# A nanobody against the helical face of an arthropod peptidyl-tRNA hydrolase

The binder covers a mostly helical surface of an arthropod peptidyl-tRNA hydrolase, where charged side chains lie beside a small hydrophobic patch.

Target sequence: MSFCMKNKMANNIVQYVIVRGDLKWPTGALIGQGCHASVAAIYKYLNEPETTEYLANLDRMTKLVLKAESEEQILKTSELLTVNQIKHYLWREQPENYVTSLATAPYDRNILRPLLQDYKLFR

Starting nanobody: QLQLVESGGGLVQAGGSLRLSCTASGSAYIMGWFRQGPGKEREFVAVIVWKNGRTYYVDSVKGRFTISRDNAKNTLYLQMNSLKSEDTAVYYCAAITEVGEDSYQYWGKGTRVTVSS

Computed backbone of the complex, before any changes:
């Protein structure tokens, strides 16, 4: 049982990505914003144990993509994550010079879910 | 280089009150208080987001402790009421100066609070 539980617990490691849905940008540009934040968060926190575990099986990298309604909502989320010492990366897009997305480092989903419960999935 | 100087610690009887102060030498994004009790890990107590005034507390101090700031003096306060023996600790002022930073980069030297029964 413990070996099975070990594998099940590895499946709980996820990356949350929050992307602005209010920008009226083409779908591809919004996907690009999420990619920016995701890659930056992984790289900045590459040596953390949860990131190592997340990357150990490249075929099973789970992401949960959430929709933000404004820059202020993302900034408030970054504030909450910072207070709770949750590693994350804010992506500020140029030349527009505003935040478009945020990605957490990989974490156990159960740690992050209570902090992010006000978001809906980006359909 | 941000410098943080705490004051206000001391010996107080259970049920009593103290107010801690922390003066910062410059601007911060988030400032707050951590504490370390005997034989324990340093733990979060309370923080305030400097620009907008939003506050966050550990559950064990909600309703008893109030964090506040004076923008003009770059000073952070922690009003501690209804003190209990488990509040005995060294209290540290800590700060993050930039949005997007994920750890407290600046720490004061700490001020000791002892709650006697």

Numbering runs sequentially along each chain, without an antibody scheme. All structures and outcomes here are computed, and none has been confirmed by experiment.

At the start, binder V49, N52, R54 and Y56 gather around target E79, while binder F44, V47 and Y56 cover target V83. Binder I30 rests against target T82, and binder D102 reaches target Y45 and K87. Each mutant carries replacements in the binder and is compared with the parent sequence, meaning the best design up to that point.

## The helix around target E79 and V83

The first mutant is N52→T + E101→D. Binder N52 hydrogen-bonds to target E79, and binder E101 only grazes target T82. Given these replacements, the binder is predicted to bind about as well as before, so the parent sequence stays. T52 holds no stable contact, and D101 still grazes target T82, which suggests that the hydrogen bond is dispensable here.

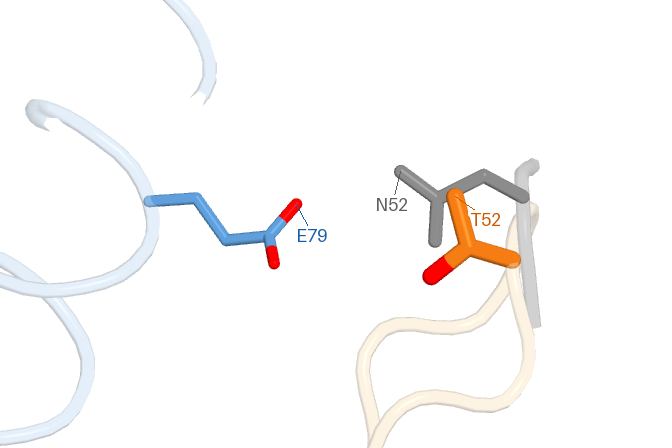
N52→T beside target E79, with the old side chain gray, the new one orange and target residues blue. The close-ups each come from a single predicted structure, whose polar contacts are dashed; the description keeps to bonds found in a majority of the models.

V47→Y + Y56→W enlarges two residues that lie against target V83; Y56 also touches target L80 and hydrogen-bonds to target E79. The pair is expected to weaken binding greatly. The mutant cannot be placed reliably on the target. Crowding by the larger rings and loss of the Y56 hydroxyl are both plausible causes.

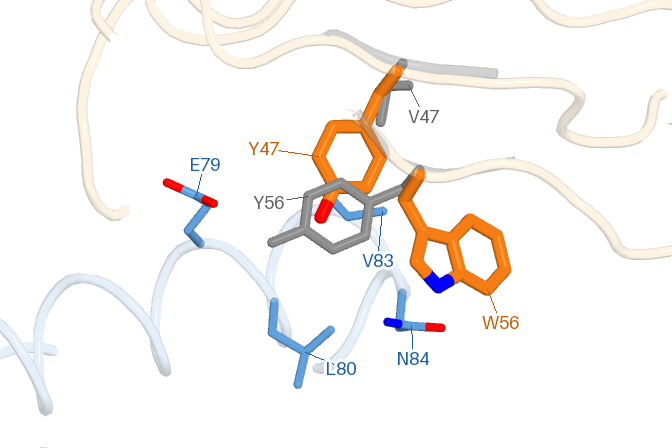
V47→Y + Y56→W laid onto the parent's pose, with target E79, L80, V83 and N84.

In R54→S + G100→R, the original arginine forms a salt bridge with target E79 and leans on target K76, while the glycine brushes target K44 and L90. Carrying both, the binder is predicted to be impaired relative to the parent sequence. Its pose is uncertain, but serine cannot supply a salt bridge, and the new arginine may be repelled by target K44.

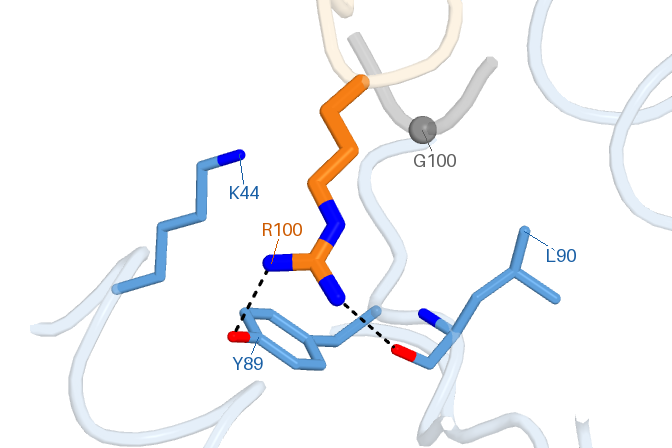
G100→R with target K44, Y89 and L90.

Y29→R + V49→I + D102→G alters a tyrosine skimming target S78 and E79, a valine against target E79, and an aspartate that hydrogen-bonds to target Y45 and touches target K87. Following these replacements, predicted binding is reduced. No dependable structure emerges to separate the loss of the aspartate from the added bulk or charge.

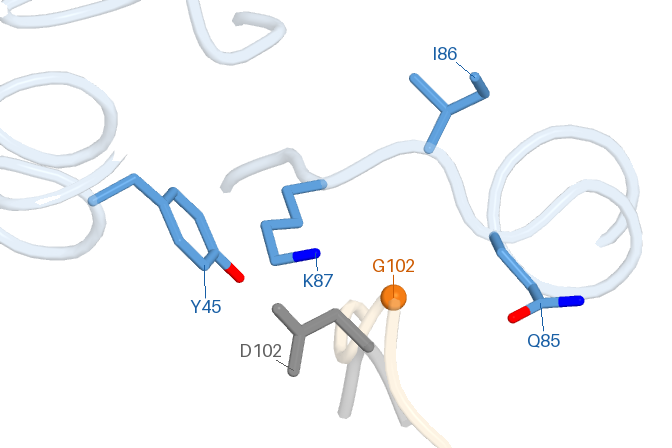
D102→G with target Y45, Q85, I86 and K87.

N52→T + S103→Y replaces the asparagine bonded to target E79 and a serine with no lasting contact. If the binder is given this pair, it is predicted to bind worse. The new contacts are unresolved. Because N52→T is tolerated alongside E101→D, suspicion falls on the bulky tyrosine, although it is not tested alone.

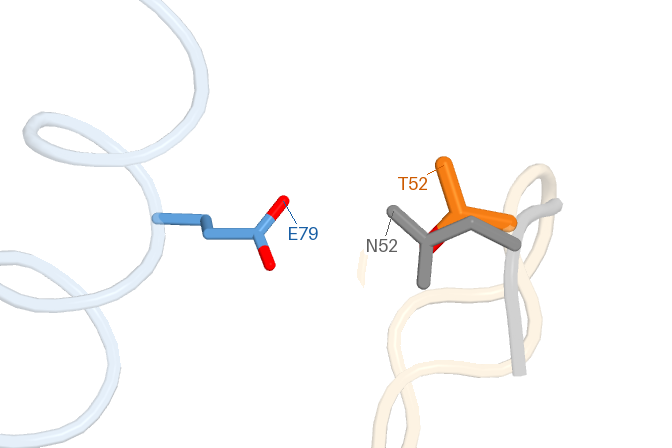
N52→T with target E79.

Y29→K + R54→Y changes the tyrosine at the edge of target S78 and E79 and the arginine spanning target K76 and E79. It is expected to weaken binding sharply. No trustworthy pose results. The salt bridge is presumably missed, and a positive charge at binder position 29 does not appear to compensate.

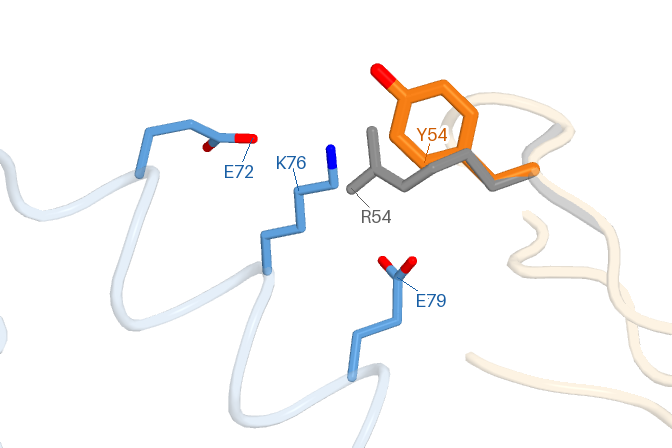
R54→Y laid onto the parent's pose, with target E72, K76 and E79.

## The rim near target K44, T82 and L90

G100→E + E101→H falls in the binder's long third loop, where G100 lightly touches target K44 and L90, and E101 target T82. With these replacements, the binder is modelled as weaker than the parent sequence. Its placement is unclear, though the loop may need the backbone freedom of glycine.

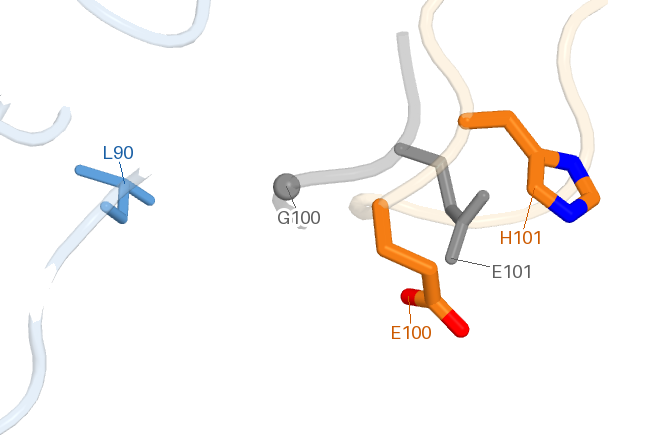
G100→E + E101→H with target L90.

V49→N + V99→M exchanges one valine that sits against target E79 and another that just reaches target L90. After the exchange, computed binding is reduced, and no pose is convincing. Polar asparagine may fit poorly where valine packs, or the longer methionine may disturb the loop.

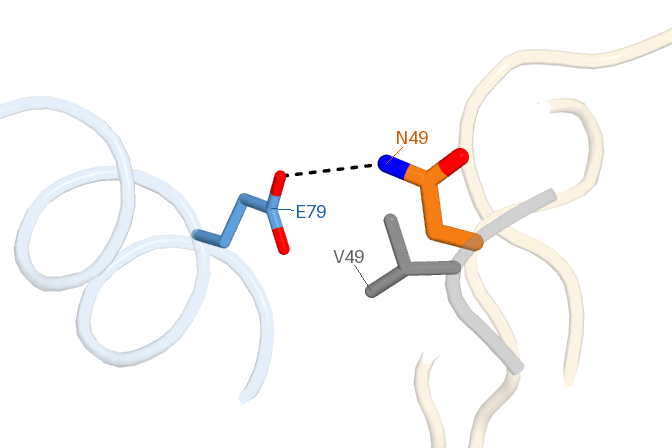
V49→N with target E79.

Y29→N + Y104→M removes two aromatic rings, the first in faint contact with target S78 and E79, the second without a regular partner. So changed, the binder is predicted to bind worse. Its pose is unsettled, and such marginal contacts do not explain the loss; the rings might help shape the binder's loops.

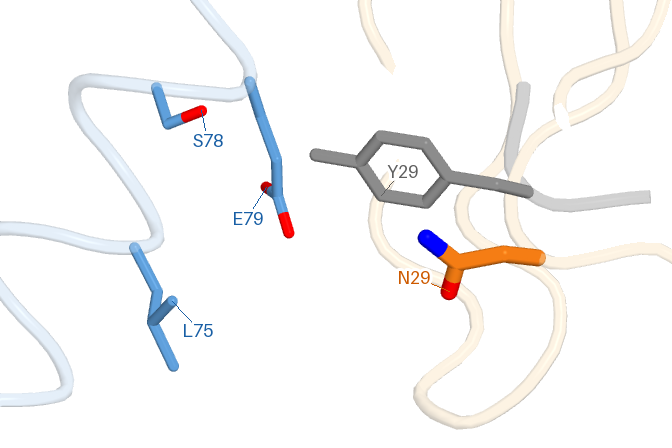
Y29→N with target L75, S78 and E79.

In Y29→F + E101→P + D102→S, the first two residues only skim the target helix, whereas D102 engages target Y45 and K87. The combination is expected to weaken binding. Without a reliable structure, the likely reasons are a loop constrained by proline or the loss of the aspartate's hydrogen bond.

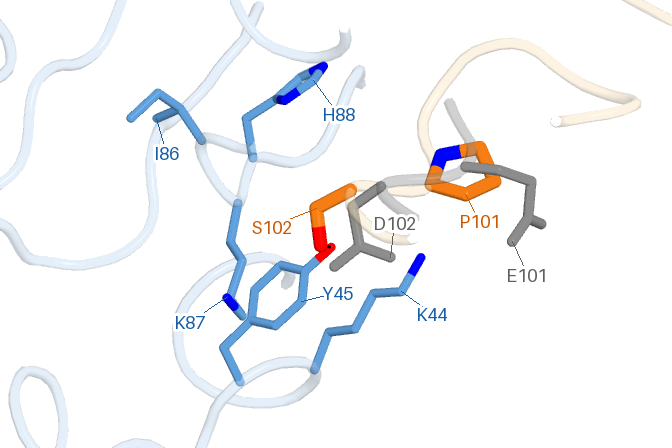
E101→P + D102→S with target K44, Y45, I86, K87 and H88.

R54→D + I96→N + E101→N replaces the arginine paired with target E79 and two residues that graze target T82. Carrying all three, the binder is predicted to fall below the parent sequence, which is still the starting design. The pose is doubtful, but aspartate would put a negative charge near target E79, and asparagine would remove nonpolar surface near target T82.

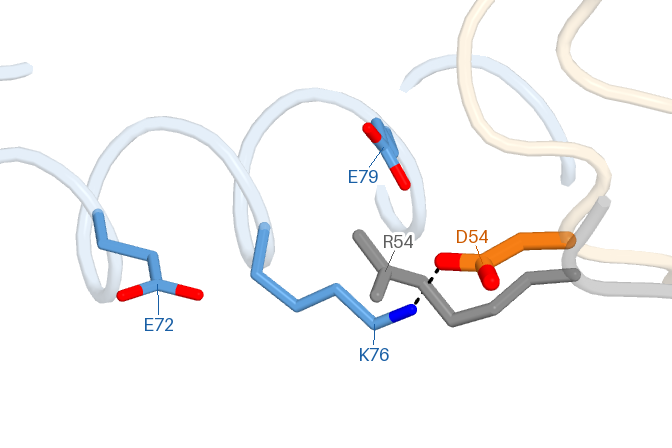
R54→D with target E72, K76 and E79.

## The binder's third loop and neighboring positions

T97→V + Q105→F makes two polar residues hydrophobic, neither of them in steady contact with the target. Following these replacements, predicted binding is greatly enhanced, and the mutant becomes the parent sequence. F105 lies against Q85 in a target loop, while V97 still has no partner.

The pose also shifts. Binder I30 moves from target T82 to V83, and binder I96 settles onto target T82. Binder Y56 leaves target V83 and gains a hydrogen bond to the backbone of target K76, while binder D102 loses its bond to target Y45. The phenyl ring may seat the binder better by extending the packed surface, but valine could contribute through loop shape.

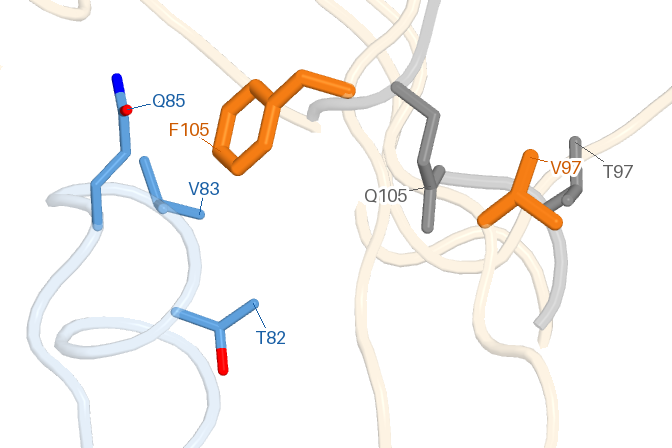
T97→V + Q105→F with target T82, V83 and Q85, the earlier binder laid onto the new pose.

Next is E98→R + E101→T. Binder E98 has no stable contact, and the backbone of E101 now hydrogen-bonds to target K44. Given this pair, the binder is predicted to bind better, and both are carried forward. T101 keeps the backbone bond, adds a side-chain hydrogen bond to target K44 and rests on target Y89. Threonine's hydroxyl and methyl groups seem suited to this mixed site, although R98 could help without a direct contact.

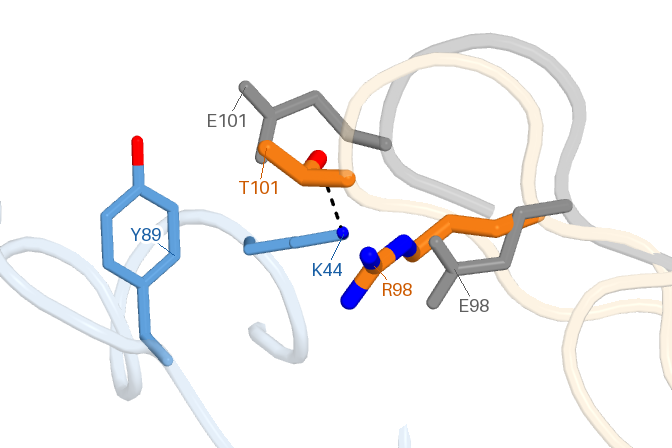
E98→R + E101→T with target K44 and Y89.

M31→L + W50→V + K51→D changes three residues that do not consistently touch the target. It is expected to improve binding and joins the parent sequence. The new side chains make no lasting contact either, and binder I30 stops packing against target E79. The contacts do not explain the gain, which may come from how these residues support their neighbors.

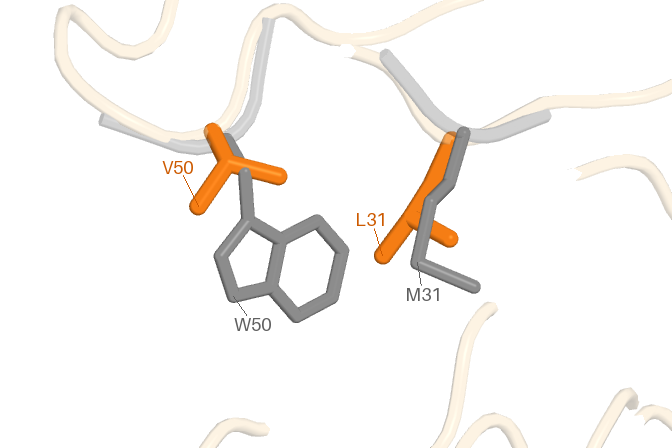
M31→L + W50→V, with no target residue near enough to draw.

## The charged stretch at target E72, K76 and E79

In Y29→K + V49→Y, the original tyrosine brushes target E79 and T82, and the valine presses on target E79. Carrying both, the binder is predicted to be severely impaired relative to the parent sequence. It has no reliable pose. A ring may overfill the valine's space, but Y29→K also appears in an earlier large loss, so neither can be singled out.

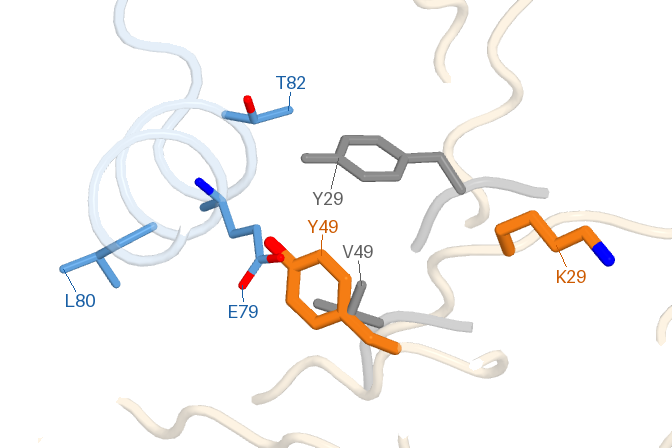
Y29→K + V49→Y laid onto the parent's pose, with target E79, L80 and T82.

Y29→D + R54→G + Y56→H alters that same peripheral tyrosine and two central residues. R54 now forms salt bridges with target E72 and E79, and Y56 bonds to target E79 and the K76 backbone while touching target L80. Following the replacements, modelled binding is greatly reduced.

D29 and G54 hold no contact, and H56 keeps only its bond and packing with target E79. Binder N52 loses its bond to target E79, and binder I96 its packing on target T82. New contacts from binder F34 to target V83 and binder R98 to target S78 apparently cannot offset the thinner coverage of the helix.

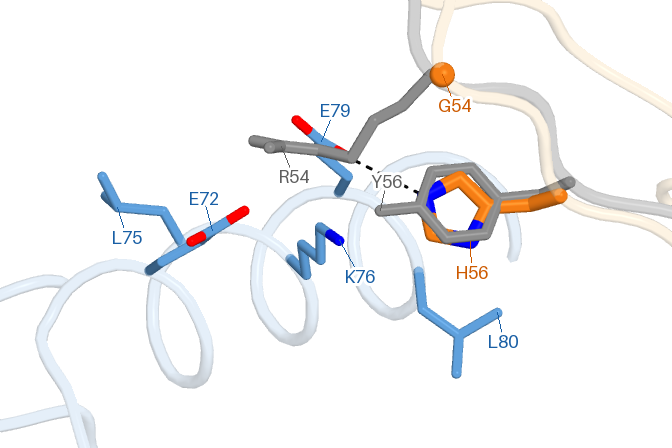
R54→G + Y56→H with target E72, L75, K76, E79 and L80.

N52→D + R54→L replaces the asparagine bonded to target E79 and the arginine that pairs with target E72 and E79 while lying along K76. If given both, the binder is predicted to bind far worse. L54 preserves the packing on target K76 but has no charge, D52 sits close to the similarly charged target E79, and binder Y56 loses its bond to the target backbone. Lost attraction and added repulsion probably act together.

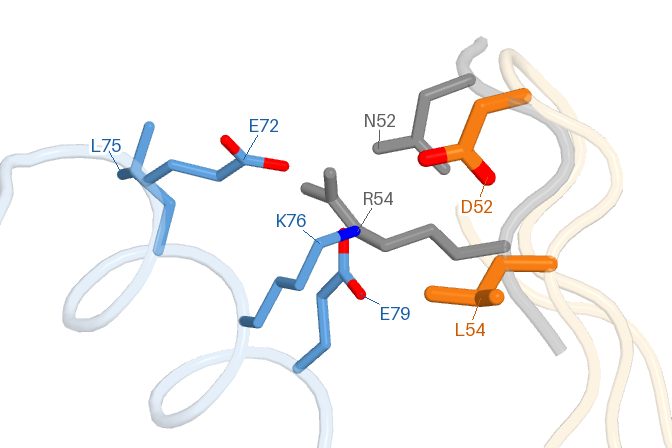
N52→D + R54→L with target E72, L75, K76 and E79.

## The whole interface

The best design carries M31→L + W50→V + K51→D + T97→V + E98→R + E101→T + Q105→F. Its interface is confidently modelled, and it is predicted to bind far better than the start.

Final sequence: QLQLVESGGGLVQAGGSLRLSCTASGSAYILGWFRQGPGKEREFVAVIVVDNGRTYYVDSVKGRFTISRDNAKNTLYLQMNSLKSEDTAVYYCAAIVRVGTDSYFYWGKGTRVTVSS

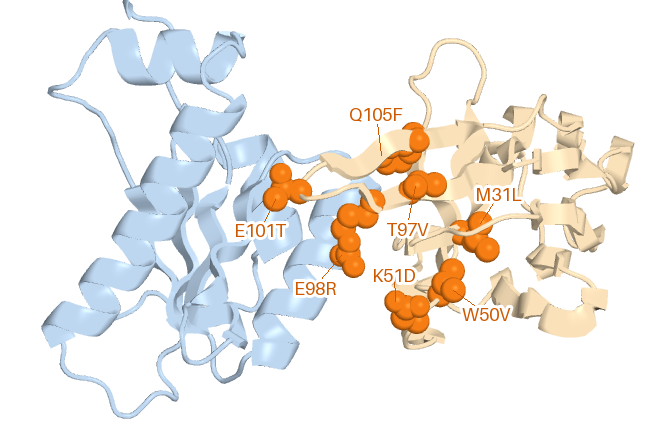
The final complex, with the target pale blue, the binder pale orange and side chains that differ from the start as orange spheres.

The predictions favor a positive charge and hydrogen-bond donors facing target E72 and E79. Binder R54 and Y56 supply these, supported by compact V49 and by N52, which seems more replaceable. Around target T82 and V83, they favor nonpolar cover from binder I30, F44, V47 and I96. At the rim, the favored design places aromatic F105 on target Q85, small polar T101 at target K44 and Y89, and acidic D102 in a salt bridge with target K44.

The predictions discourage acidic residues beside target E79, large rings at binder positions 47 and 49, and giving up binder R54 or Y56. Every mutant that replaces binder Y29, G100 or D102 is also predicted to fare worse. Since all replacements come in groups, these preferences for single positions remain inferences.